Side-chain replacements in a minibinder against a phage Dps protein

The surface that the binder covers is a helical face carrying hydrophobic and aromatic side chains, bordered by an acidic patch and a long loop. It belongs to the Dps DNA-binding ferritin-like protein, an oxidative damage protectant, from an uncultured Caudovirales phage. Every judgment of binding here comes from a prediction, and the structures are likewise computed, not measured.

Target sequence: MKFTVKESQADVVSEFASMLVLGAASAHVSHWNTLGPGSFAAHEAMGTFYTELPELTDSVIEAIVQDEAKIILDGKALFVGETPLALVQYIQSQVKAMRVQPGFPQDSEVQNLVDSIAELCRHTIFKLKRLK

Starting minibinder, 74 residues: SELVEASKELIEIMNRDGMSNNAKQIVELIKRTAEEAEKNPGDKKIQKLLRRYKIVLQLIQQAVREKQEEAARQ

In silico complex, binder last:
């Protein structure tokens, strides 16, 4: 998978990819920031999240982009959030919003792969909420 | 390395221009990842991660440039 960066307008698929690529980096930061006392469960949940999300992202994009066409990423999707829970909830809400927009493929095989990302978000949110 | 120096320069710009704390933390993560990759040139996992993070750095650089250009036009 090859990503490029461009200052042009992005379509919804490019926004989706940008949000997840940046979201995974944010989750990696969050994983490091949860190494303190009383944070072991959040540290593990975010460790799983930041390692699995890129693989799922690539699967969705590869299902949408069948040829050598490139996805143009956009830095405007840069996440702002202060807690692991807020970050994963943000990503979950963005996935939910974007997957139904015009221009996002509605093919069942694409949407099934998006479901895998949504499931990861739900499982991570469950872990974060229960591990207080 | 080239990525380490680019990350340092971007952090300095972001501190002066007041970019979000999340953006600065991501660039710091990229710098640390690049430093670890320099110490472990044969580690395929960290090299793969570094390739992804070169793209992330470019995204943040573009966002900073767009912010600077908007400010200059006002």
């Amino acid at each position: 998978m090859k990503f490029t960066v461009k200052e042009s307008q992005a379509d919804v698929v490019s926004e989706f990819a940008s949000m997840l690529v940046l979201g995974a980096a944010s989750a990696h930061v969050s994983h490091w920031n949860t190494l303190g006392p009383g944070s072991f469960a959040a540290h593990e949940a975010m460790g799983t999240f930041y390692t699995e999300l890129p693989e799922l992202t690539d699967s969705v994009i590869e299902a949408i982009v069948q040829d050598e066409a490139k996805i143009i990423l956009d830095g405007k999707a840069l996440f702002v959030g202060e807690t692991p829970l807020a970050l994963v909830q943000y990503i979950q809400s963005q996935v939910k919003a974007m997957r139904v927009q015009p221009g996002f493929p509605q093919d069942s095989e694409v949407q099934n792969l998006v479901d895998s990302i949504a499931e990861l978000c739900r499982h991570t949110i469950f872990k974060l909420k229960r591990l207080k | 390395s080239e990525l380490v120096e680019a990350s340092k320069e971007l952090i300095e710009i972001m501190n002066r221009d007041g970019m979000s704390n999340n953006a600065k933390q991501i660039v710091e993560l990229i710098k640390r990842t690049a430093e670890e990759a320099e110490k472990n040139p044969g580690d395929k996992k960290i090299q793969k991660l570094l390739r992804r993070y070169k793209i992330v750095l470019q995204l943040i650089q573009q966002a900073v440039r767009e912010k600077q250009e908007e400010a200059a036009r006002q």

The starting binder meets the target through its second and third helices. On helix 2, Q25, I26, L29 and R32 cover the patch formed by target H28, V29 and W32, while N22 rests on target V80. On helix 3, K48 and R52 form salt bridges with target E55 and D58, respectively, and Y53 lies against target A25 and H28, hydrogen-bonding to the latter. Further along, binder L59 sits among target V5, L22 and the loop residues L73 to G75. Each step alters the current lead, the best binder so far, and is compared with it.

Step 1 makes the replacement R52A on helix 3, and the modelled interaction gets much weaker. The arginine pairs with target D58, whereas alanine is short and uncharged and holds no lasting contact. Loss of the salt bridge is the likely cause, and a new contact between binder I26 and target A25 does not compensate.

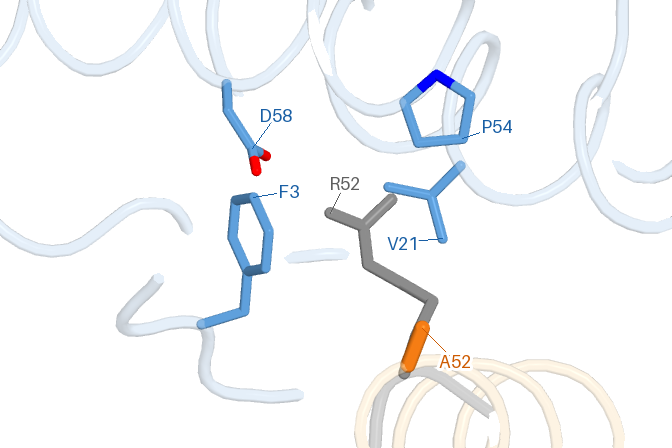
R52A is shown with target F3, V21, P54 and D58, with the old side chain in gray, the new one in orange and target residues in blue. The close-ups each come from a single predicted structure, whose polar contacts are dashed; a bond that most other predictions lack is treated as absent in the text.

In step 2, L49V on helix 3 is predicted to be damaging. The leucine only grazes target H28, and the shorter valine has no stable contact with the target, although binder I26 again reaches target A25. These small changes do not readily explain the result.

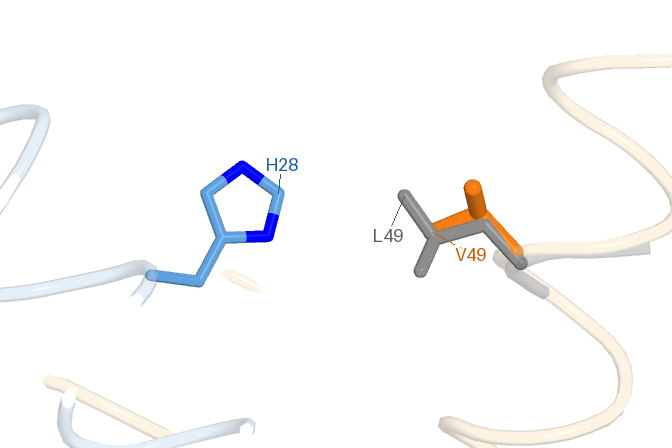
L49V is shown beside target H28.

Step 3 combines K48R and L59H on helix 3, and the pair is predicted to be severely damaging. The binder can no longer be placed reliably on the target, so its new contacts are unknown. Arginine preserves the charge that faces target E55, while histidine brings a polar ring to the site lined by target L22 and L73. Chemistry makes the histidine more suspect, but this step cannot separate the two.

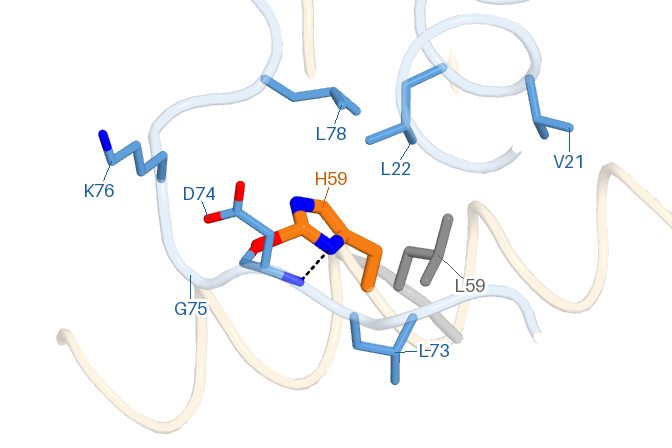
L59H is shown with target V21, L22 and loop residues including L73, D74 and G75.

With Q58M and Q62N on helix 3 in step 4, the modelled interaction gets weaker. Both positions face target V5. Methionine settles against it where Q58 only brushed it, while the shorter asparagine gives up most of the contact made by Q62. The exchange appears to be a poor one, though either replacement could be responsible.

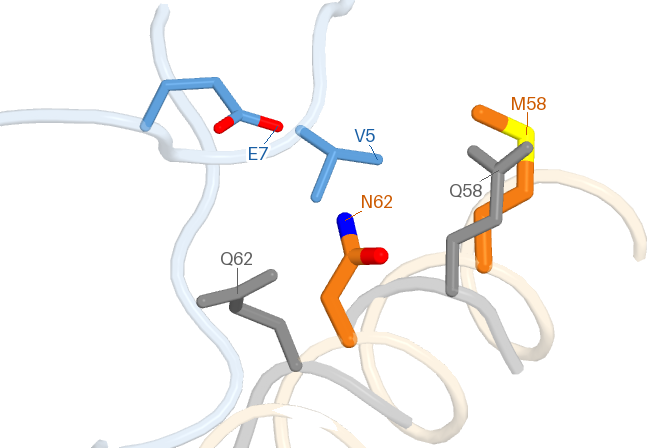
Q58M and Q62N are shown near target V5 and E7.

Step 5 introduces L59I on helix 3, and the modelled interaction gets stronger. Isoleucine keeps the contacts with target L22, L73 and D74 and drops those with target V5 and G75, while binder I26 gains target A25. The side chain remains hydrophobic but branches closer to the backbone, a shape that may seat the binder better despite its narrower reach. This design becomes the current lead.

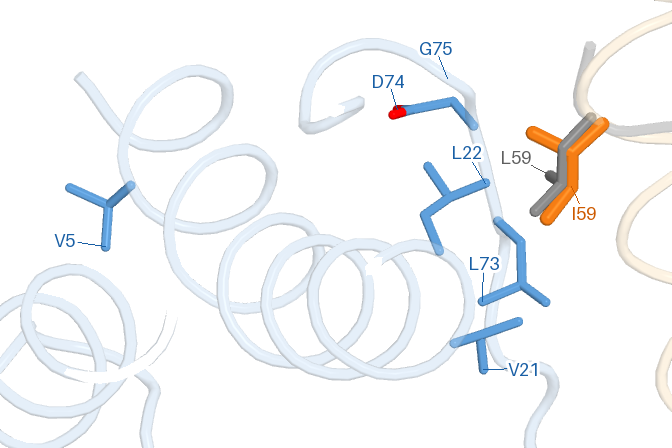
L59I is shown among target V5, V21, L22, L73, D74 and G75.

R52H, in step 6, is predicted to be damaging. In the current lead, the arginine lies against target P54 as well as pairing with target D58. Histidine touches both, but offers the aspartate a hydrogen bond in place of a salt bridge, probably a poor substitute from a mostly neutral ring. Elsewhere, binder L49 and V56 gain target Y50 and V21, respectively, and binder I26 loses target A25.

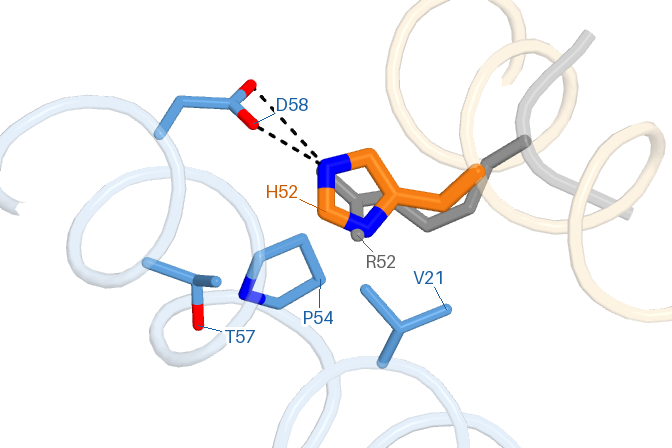
R52H is shown with target V21, P54, T57 and D58.

Step 7 makes the replacement E28Q on helix 2, which is predicted to be tolerated. Neither side chain has a lasting contact with the target, consistent with the removal of this charge mattering little. With no gain, the replacement is not carried forward.

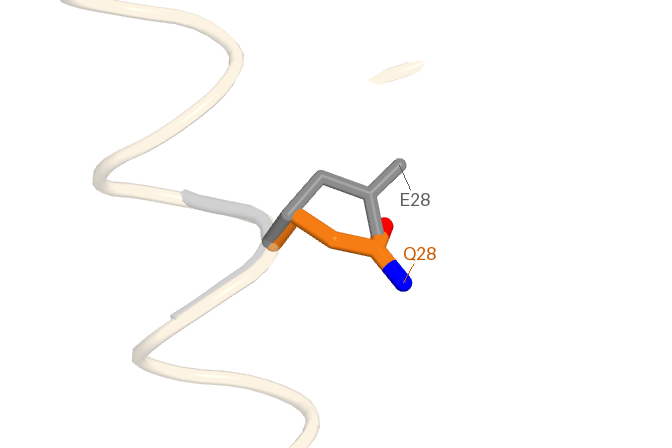
E28Q is shown with no target residue near enough to draw.

In step 8, L29M on helix 2 and K54R on helix 3 leave the modelled interaction about the same. Methionine preserves the leucine's contacts with target H28, V29 and W32 and extends to target A25, which binder I26 releases. Binder R52 also picks up target V21, while position 54 stays off the interface. A flexible hydrophobic chain seems able to stand in for the leucine, but the current lead is retained.

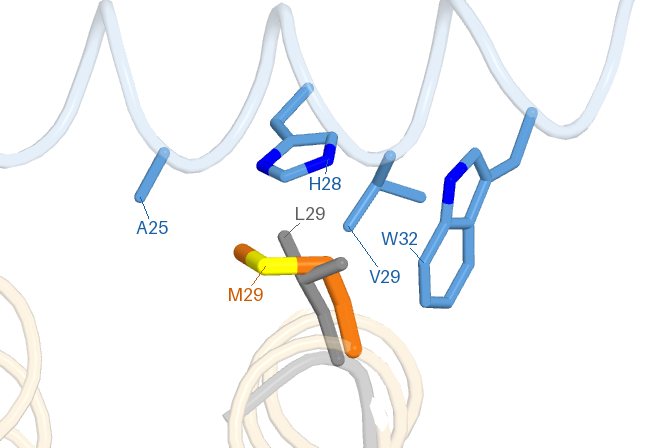
L29M is shown against target A25, H28, V29 and W32.

Q47E on helix 3, in step 9, is predicted to be tolerated. Although it adds a negative charge next to binder K48, neither the glutamine nor the glutamate engages the target steadily. The current lead keeps Q47.

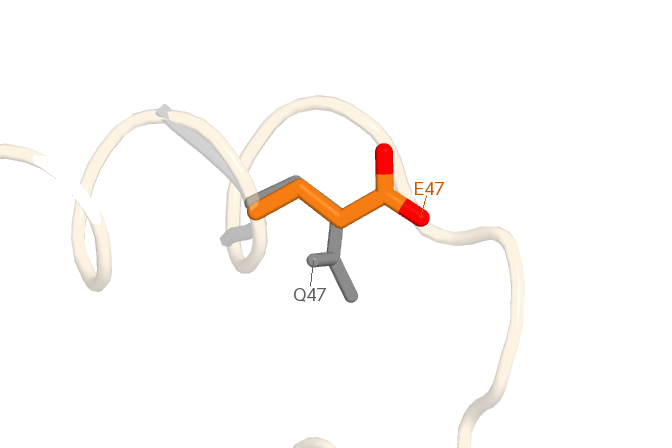
Q47E is shown without target residues, as none lies close enough.

Step 10 introduces K48H, and the modelled interaction weakens. The lysine's salt bridge with target E55 disappears, and histidine makes only glancing contact with target D58. The acidic patch appears to call for a length and positive charge that histidine does not supply.

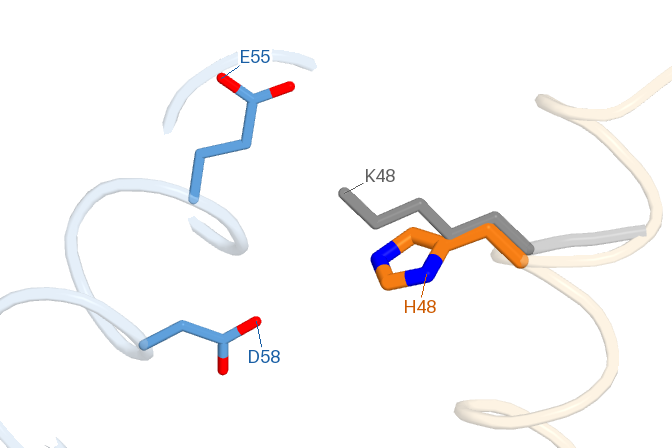
K48H is shown with target E55 and D58.

In step 11, L29Y is predicted to be severely damaging. The leucine fits against target H28, V29 and W32, but with tyrosine no dependable bound arrangement emerges. Since methionine is accommodated here, a reasonable inference is that the rigid, hydroxyl-bearing ring is too bulky or too polar for this patch.

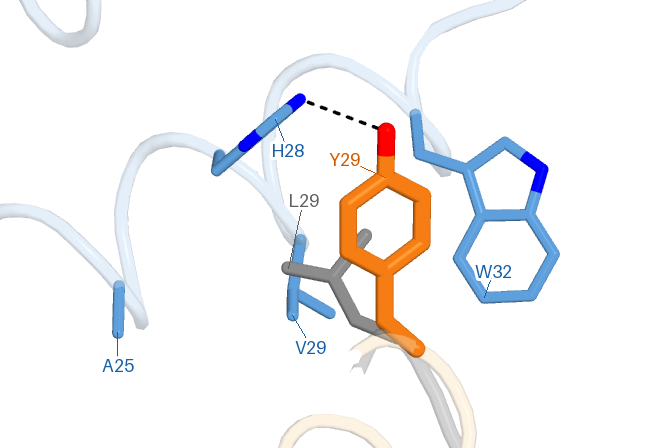
L29Y is shown with target A25, H28, V29 and W32.

Step 12 makes the replacement D17V on helix 1, which is predicted to be advantageous. Neither residue holds a contact with the target, and the only interface change is the loss of a hydrogen bond from binder Q25 to target N33. The contacts therefore do not explain the gain. D17V joins L59I in the current lead.

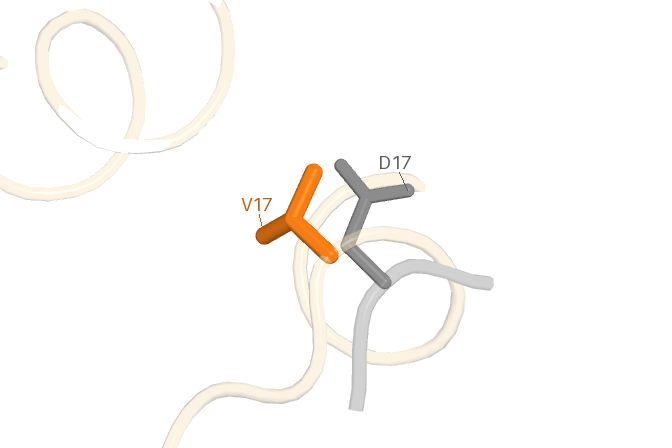
D17V is shown with no target residue within drawing distance.

Step 13 applies R52H to this new lead, and the modelled interaction gets much weaker. Histidine lies against target P54, T57 and D58, with hydrogen bonds to the backbone of P54 and to D58. Binder V56 gains target V21, and binder I26 loses target A25. The added contacts apparently cannot make up for the arginine's salt bridge.

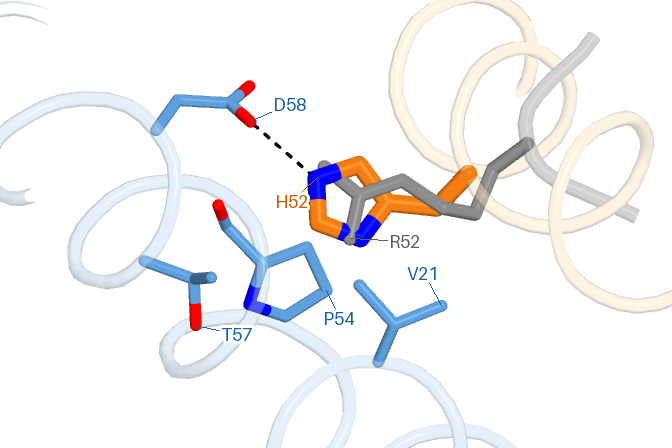
R52H is shown among target V21, P54, T57 and D58.

K48H and R52F together, in step 14, are predicted to be highly damaging. The histidine hydrogen-bonds to target D58, and the phenylalanine spreads over target V21, A24, P54 and T57, with binder V56 also reaching target V21. Both salt bridges are gone, however. The share of each replacement is unknown, but the result fits the earlier losses on removing either charge.

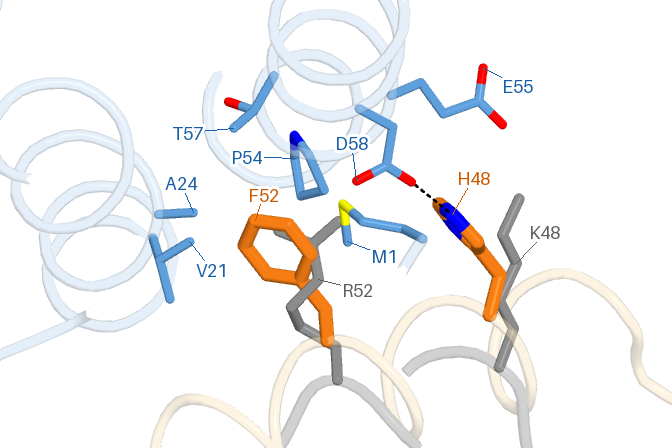
K48H and R52F are shown with target residues including V21, A24, P54, E55, T57 and D58.

Step 15 pairs A37G on helix 2 with A63E on helix 3, and the modelled interaction strengthens. Position 37 has no stable target contact before or after. At position 63, where alanine also had none, glutamate reaches the loop, resting on target G75 and hydrogen-bonding to its backbone. This is a plausible source of the gain, although neither replacement is tested alone. Both enter the current lead.

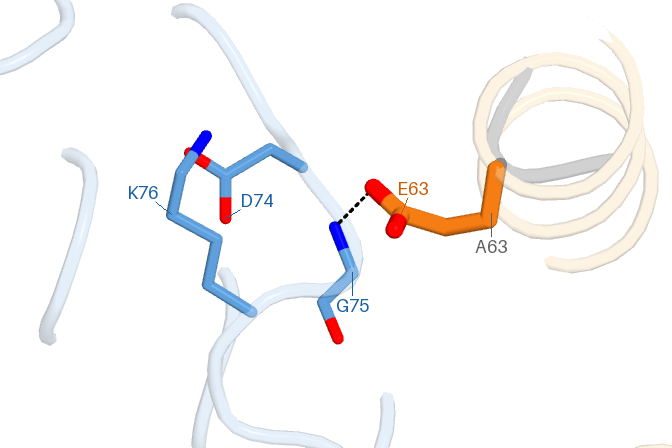
A63E is shown beside target D74, G75 and K76.

In step 16, L29M on its own leaves the modelled interaction essentially unchanged. As before, methionine covers target H28, V29 and W32 and adds target A25. The extra reach brings no evident benefit, and leucine stays.

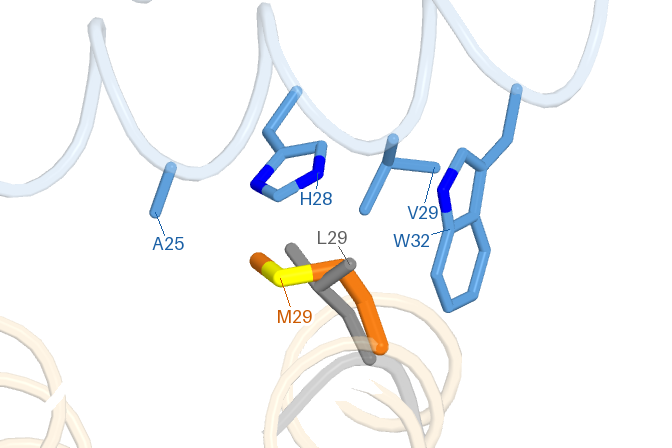
L29M is shown with target A25, H28, V29 and W32.

V56I on helix 3, in step 17, is predicted to be damaging. Valine lightly touches target V21, L22 and A25, whereas isoleucine presses on target V21. The added bulk may hold the helix slightly away from the surface, though the contacts alone do not establish this.

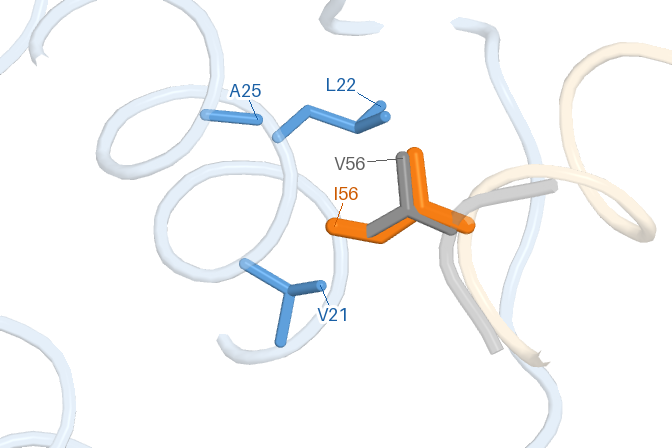
V56I is shown facing target V21, L22 and A25.

Step 18 introduces R52H into the current lead, and the modelled interaction becomes far weaker. Here the arginine lies along target V21 and P54 while pairing with target D58. Histidine touches target P54 and D58 and again trades the salt bridge for a hydrogen bond. New contacts from binder L49 to target Y50 and from binder V56 to target V21 do not offset the change, which suggests that the charge matters in each background tested.

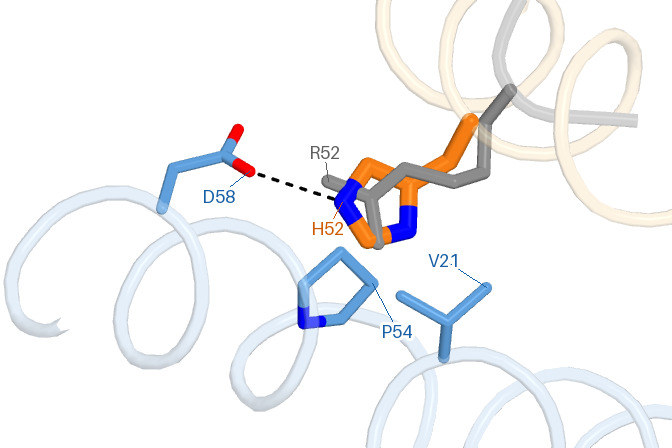
R52H is shown near target V21, P54 and D58.

In step 19, N22F on helix 2 is predicted to be severely damaging. In the current lead, the asparagine hydrogen-bonds to the backbone of target F79. Phenylalanine lies against target S26, V29, F79 and V80 but its side chain cannot make that bond, and binder I26 loses target A25. The ring may both remove a polar anchor and shift the neighboring packing, and it is not kept.

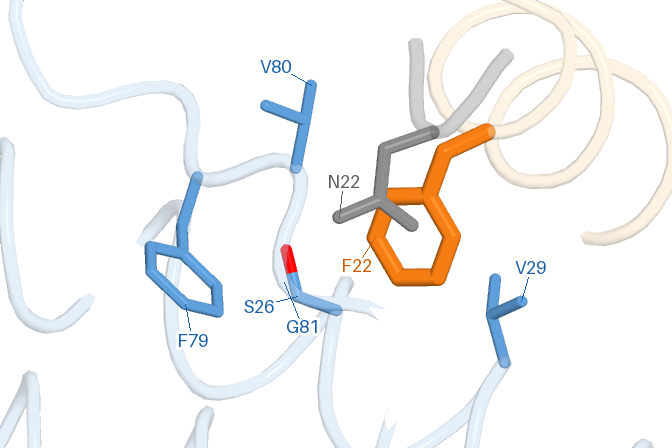
N22F is shown with target S26, V29, F79, V80 and G81.

The best design overall is the lead from step 15, which carries D17V, A37G, L59I and A63E. Its modelled interaction is much stronger than that of the starting design, and its interface is predicted with confidence.

Final sequence: SELVEASKELIEIMNRVGMSNNAKQIVELIKRTAEEGEKNPGDKKIQKLLRRYKIVLQIIQQEVREKQEEAARQ

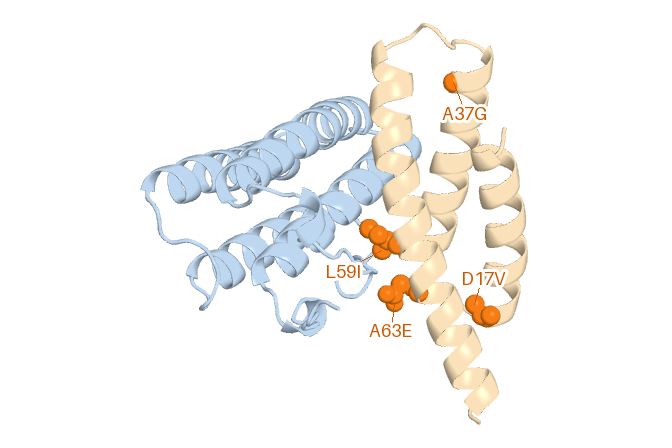
The final complex is shown with the target in pale blue, the binder in pale orange and the side chains that differ from the start as orange spheres.

Against this target, the predictions favor long, positively charged side chains opposite the acidic patch: binder K48 for target E55 and binder R52 for target D58. On the helical face, they favor leucine or methionine at binder position 29, against target H28, V29 and W32. Binder Q25, I26, R32 and Y53 complete that part of the interface, although no alternatives are tested for them. Along the target loop, the preferred arrangement is isoleucine at binder position 59 against target L22, L73 and D74, with binder N22 and E63 hydrogen-bonding to the backbone of target F79 and G75. The support for E63 is shared with A37G, and the predicted benefit of D17V has no explanation in the contacts.

The predictions disfavor giving up the charge at binder position 48 or 52, placing an aromatic ring at 22 or 29, enlarging V56 to isoleucine, or shortening L49 to valine. They also disfavor the pairs K48R with L59H and Q58M with Q62N. On this surface, added packing is not predicted to repay the loss of a well-placed salt bridge or backbone hydrogen bond.